# Substitutions in an antibody Fv designed against PilT

Target, bacterial twitching motility protein PilT: MILLDTHTWVWWLTHPEKVSLSAQQTIKQATKEGEVGISAISCWEVAMLVAKGRLGFSVDVEAWVEKALSLGEMKLLELTPQIAIRATRLPGDFHGDPADRFLISTAMTHGIVLVTKDEAIHKYPHCRSIW

Starting Fv: VH: QVQLQQSGAELVKPGASVKLSCTPSGFTSTSYVIQWVKQRPEQGLEWIGRIRLYAGATKYDPKFQGKATITADTSSNTAYLQLSSLTSEDTAVYYCASETLEEPSIGNQVYWGQGTTVTVSS VL: DIEMTQSPSSLGVSVGEKVTMSCKSSQNLLSNYFDISSLAWYQQKPGQSPKLLIYWNKYRASGVPDRFTGTGSGTDFTLTISSVKAEDLAVYYCQQSLNGIRTFGAGTKLELK

Residues are numbered sequentially along each chain. The target site included helical W12–T14 and E62–L69, neighboring loops, and strand residue L76. All structures and binding outcomes were predicted from models, not measured. Each mutant was compared with the working design, the best so far.

## Mutant 1

Light-chain I36L, in CDR-L1, left predicted binding about the same and was not kept. Packing shifted from target E66 to A63, suggesting that either similarly sized aliphatic side chain could rest against this helix.

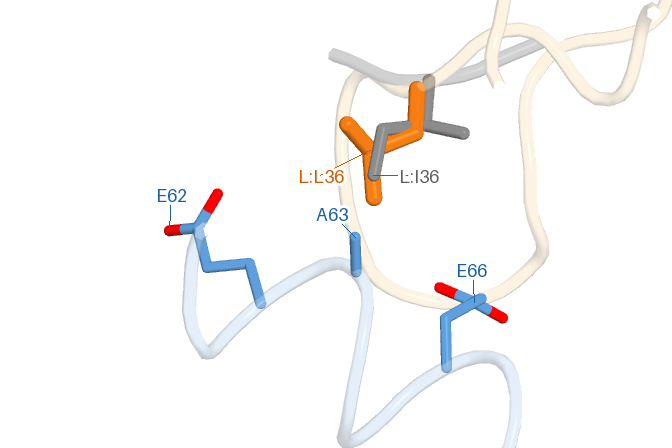
Light-chain I36L near target E62, A63 and E66, with the old side chain gray, the new orange and target residues blue. In every panel, a dashed line is a polar contact in that particular model; the text counts only contacts that most of the models share.

## Mutant 2

Light-chain S31E and F34L, both in CDR-L1, made predicted binding much weaker. The serine had hydrogen-bonded to target E66, and the phenylalanine had covered E62, V65 and E66. No reliable complex emerged, so charge repulsion and reduced packing remained only possible explanations.

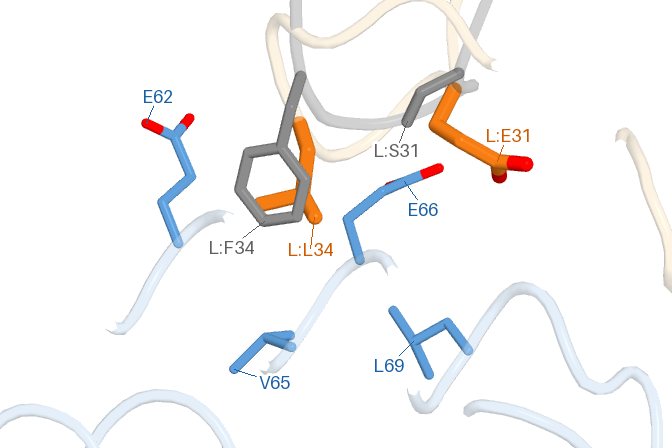
Light-chain S31E and F34L near target E62, V65, E66 and L69.

## Mutant 3

Light-chain S31K alone was predicted to be harmful. Despite its complementary charge, lysine lost serine's hydrogen bond to target E66 and found no lasting partner. With glutamate also disfavored in mutant 2, the position seemed to suit a short hydrogen-bond donor.

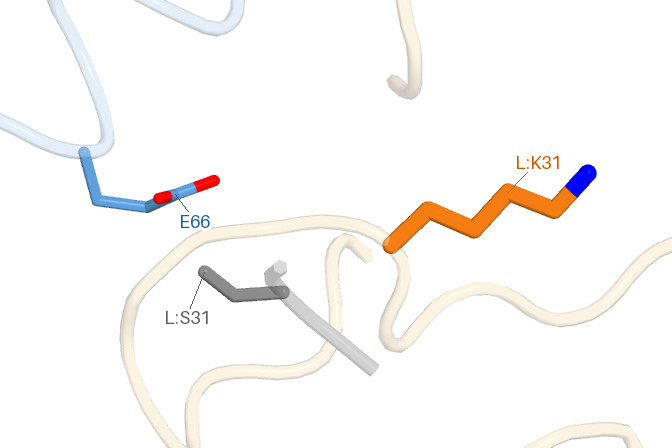
Light-chain S31K near target E66.

## Mutant 4

Heavy-chain R52F, in CDR-H2, was expected to enhance affinity and entered the working design. Arginine had hydrogen-bonded to the target W12 backbone, packed against L71 and formed a salt bridge with E73. Phenylalanine instead lay against target W12, L13 and G72, a largely nonpolar patch that probably favored an uncharged ring.

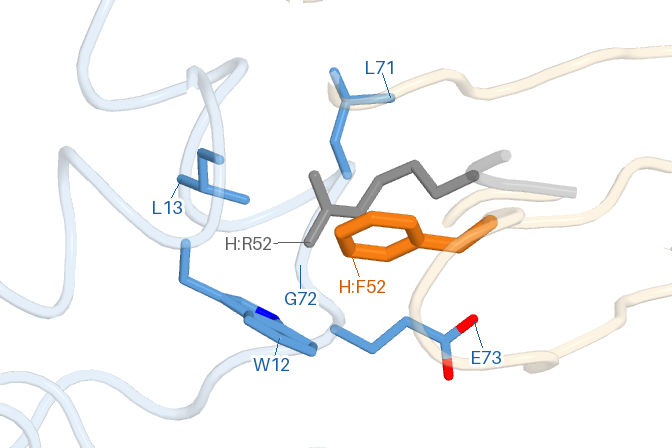
Heavy-chain R52F near target W12, L13, L71, G72 and E73.

## Mutant 5

Heavy-chain T30L, S31W and F52H with light-chain Y33F came out far behind in the prediction. The original CDR-H1 pair had hydrogen-bonded to target L13, T14 and E17, where bulky replacements might crowd the surface. Without a dependable model, however, no substitution could be singled out.

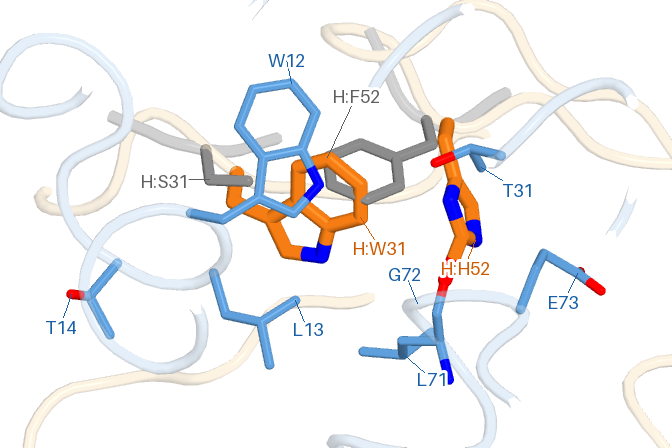
Heavy-chain S31W and F52H near target W12, L13, T14, L71 and G72.

## Mutant 6

The predicted effect of heavy-chain S29T and T30N, in CDR-H1, was negative. Heavy-chain T29 preserved the hydrogen bond to the target T14 backbone and added packing. Heavy-chain N30 lost hydrogen bonds to target T14 and E17, a possible but unproven cause.

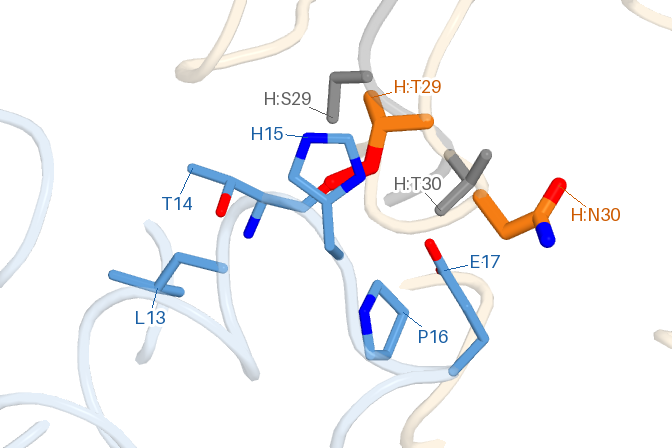
Heavy-chain S29T and T30N near target T14, P16 and E17.

## Mutant 7

With heavy-chain S29T, Y54I and G107K and light-chain S97F, predicted binding was stronger, and all four joined the working design. Threonine kept the bond to target T14, isoleucine took over tyrosine's packing against target W12 and P16, and the two CDR3 substitutions made no persistent contact. Light-chain S31 and N32 gained contacts with target E66, while heavy-chain T30 lost its hydrogen bonds. The gain could not be assigned to one substitution.

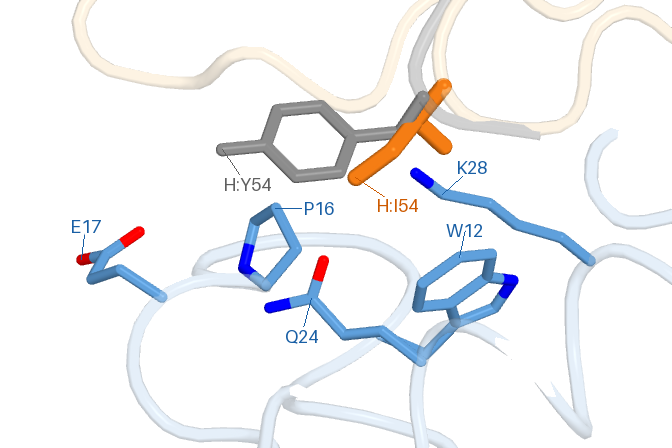
Heavy-chain Y54I near target W12, P16 and E17.

## Mutant 8

Heavy-chain S31L and R50D with light-chain F34Y and Y59H were expected to reduce affinity sharply. Leucine removed a hydroxyl from beside the target W12 backbone, and aspartate put negative charge where arginine had paired with target E73. Either might have mattered, but the binding mode was too uncertain to tell.

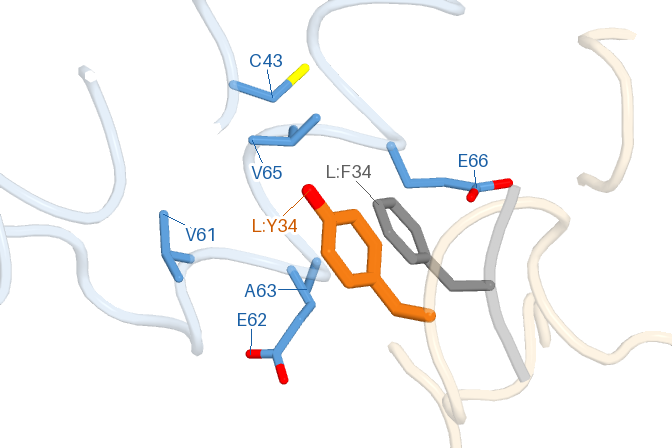
Light-chain F34Y near target E62, V65 and E66.

## Mutant 9

Predicted binding was much weaker with heavy-chain S31N, R50K and L101F and light-chain Y59F. Asparagine still bonded to the target backbone, but lysine lost arginine's polar contacts. In CDR-H3, heavy-chain F101 exchanged packing on target W64 for L71. In CDR-L2, light-chain F59 lost tyrosine's contacts with target V59 and D60. These losses may have accumulated.

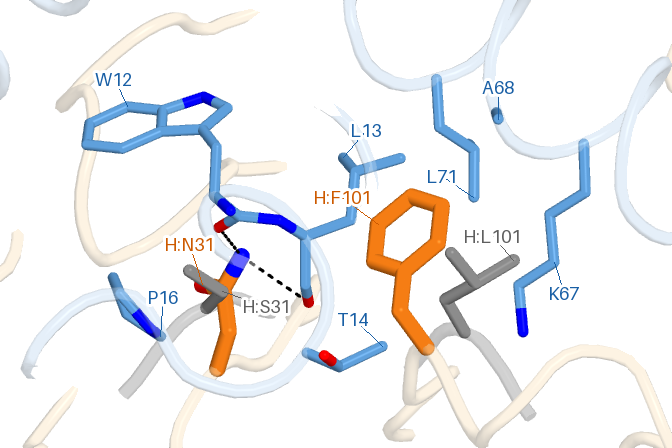
Heavy-chain S31N and L101F near target W12, L13, P16, K67, A68 and L71.

## Mutant 10

Heavy-chain F52V with light-chain Y33F had a strongly negative predicted effect. Valine offered less surface to target L71 and G72, and phenylalanine lacked the hydroxyl that had reached the target L76 backbone. No trustworthy placement was found to test either explanation.

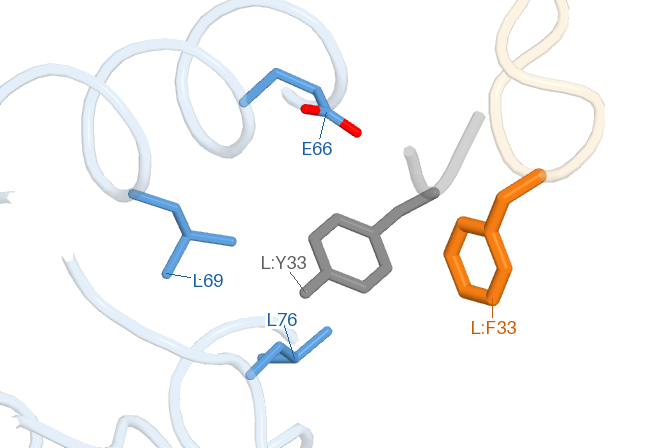
Light-chain Y33F, overlaid on the earlier design's pose, near target E66, L69 and L76.

## Mutant 11

Heavy-chain A55E, A57R, E103S and P104Q were predicted to be very harmful together. Heavy-chain A55 had rested against target T31, and heavy-chain E103 had hydrogen-bonded to target H15. Both contacts vanished as the Fv docked differently, leaving heavy-chain E55 near the like charge of target E62.

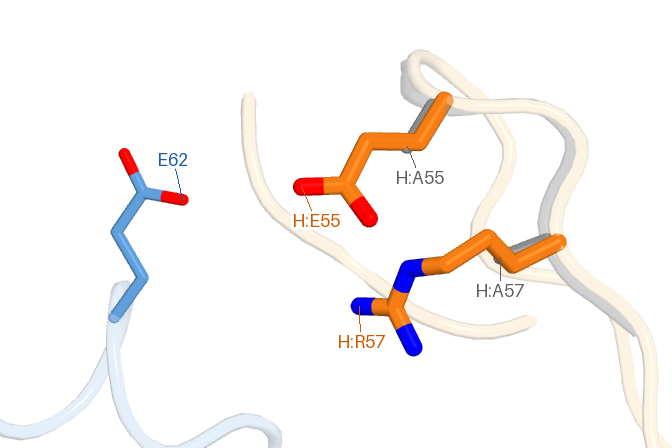
Heavy-chain A55E and A57R near target E62, with the old binder overlaid on the new pose.

## Mutant 12

Heavy-chain A55K alone fell far behind in the prediction. The Fv again shifted, and lysine formed a salt bridge with target E62. Since both charges had accompanied a changed pose, the space beside target T31 probably suited a small, neutral residue.

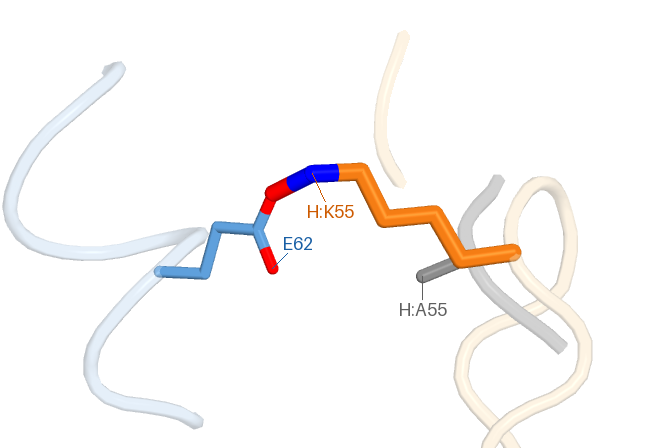
Heavy-chain A55K near target E62, with the old binder overlaid on the new pose.

## Mutant 13

Heavy-chain R50Q and I106V came out ahead in the prediction and entered the working design. In CDR-H2, glutamine gave up arginine's hydrogen bonds to target S70 and L71 and its salt bridge with E73. Neither CDR-H3 residue held a stable contact. The contacts did not explain the gain, but the arginine was evidently dispensable.

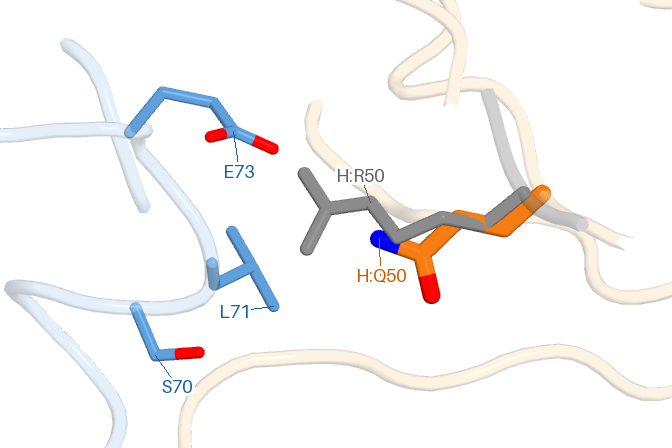
Heavy-chain R50Q near target S70, L71 and E73.

## Mutant 14

Heavy-chain T29H, F52Y and P104L with light-chain Y33F weakened predicted binding. Heavy-chain Y52 gained a hydrogen bond to target W12 but left L71, while leucine only grazed the target. Heavy-chain H29 and light-chain F33 lost hydrogen bonds to the target T14 and L76 backbones, respectively, and heavy-chain E102 detached from target F57 and S58. The lost anchors plausibly outweighed the new bond.

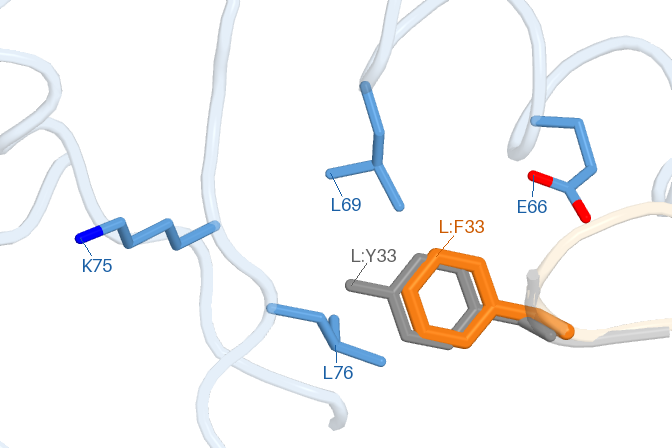
Light-chain Y33F near target E66, L69, K75 and L76.

## Mutant 15

Heavy-chain G56D and E102A were expected to reduce affinity. Aspartate added a salt bridge from CDR-H2 to target K32. Alanine kept CDR-H3's backbone bond to target W64 but lost glutamate's packing on F57 and hydrogen bonds to S58, for which the salt bridge apparently did not compensate.

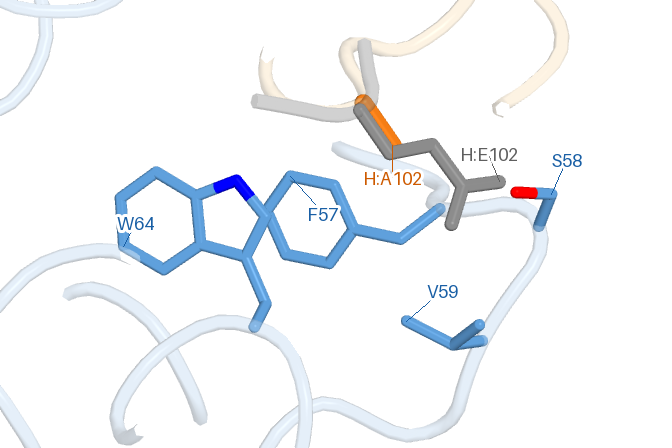
Heavy-chain E102A near target F57, S58, V59 and W64.

## Mutant 16

Heavy-chain F52R, E103D and N108D with light-chain N32K made predicted binding far weaker. Arginine traded packing on target L71 and G72 for contacts with W12 and L13, and the aspartates engaged target H15 and K67. Light-chain positions 31–33 lost several contacts with target E66, which, along with removal of the ring, may explain the decline.

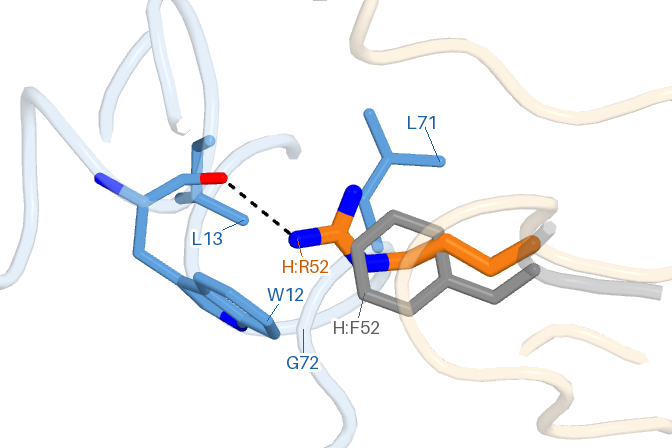
Heavy-chain F52R near target W12, L13, L71 and G72.

## The final design

Mutant 13 was best overall, with a confidently modeled interface and much stronger predicted binding than the start. It carried heavy-chain S29T, R50Q, R52F, Y54I, I106V and G107K and light-chain S97F.

Final Fv: VH: QVQLQQSGAELVKPGASVKLSCTPSGFTTTSYVIQWVKQRPEQGLEWIGQIFLIAGATKYDPKFQGKATITADTSSNTAYLQLSSLTSEDTAVYYCASETLEEPSVKNQVYWGQGTTVTVSS VL: DIEMTQSPSSLGVSVGEKVTMSCKSSQNLLSNYFDISSLAWYQQKPGQSPKLLIYWNKYRASGVPDRFTGTGSGTDFTLTISSVKAEDLAVYYCQQFLNGIRTFGAGTKLELK

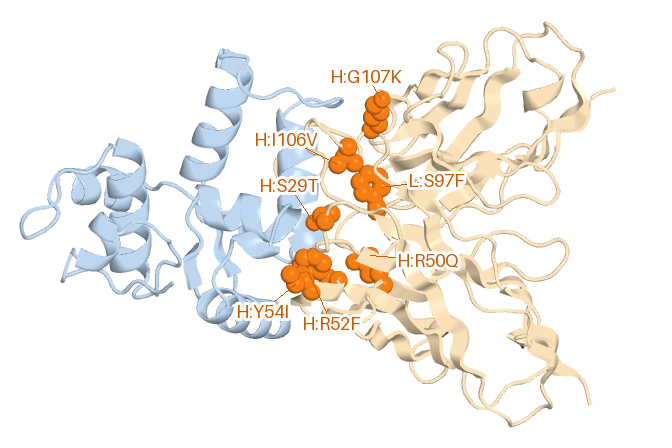
The final complex, with the target pale blue, the binder pale orange and side chains differing from the start as orange spheres.

## What the target wants

The predictions favored nonpolar heavy-chain packing: phenylalanine at 52 against target L71 and G72, isoleucine at 54 against target W12 and P16, and leucine at 101 among target L13, W64, K67 and A68. Around these, small heavy-chain hydroxyl residues at 29 and 31 bonded to the target W12–T14 backbone, and heavy-chain glutamates at 99, 102 and 103 engaged target K67, S58 and H15, respectively.

On the light chain, the favored design placed S31 and F34 against target E66, with tyrosines at 33 and 59 reaching the target L76 and D60 backbones. Many of these preferences were inferred from combined substitutions.

The clearest changes to avoid were long, charged side chains at light-chain 31 and heavy-chain 55. Mutants that added salt bridges while losing the existing pose, packing or hydrogen bonds all fell behind in the predictions.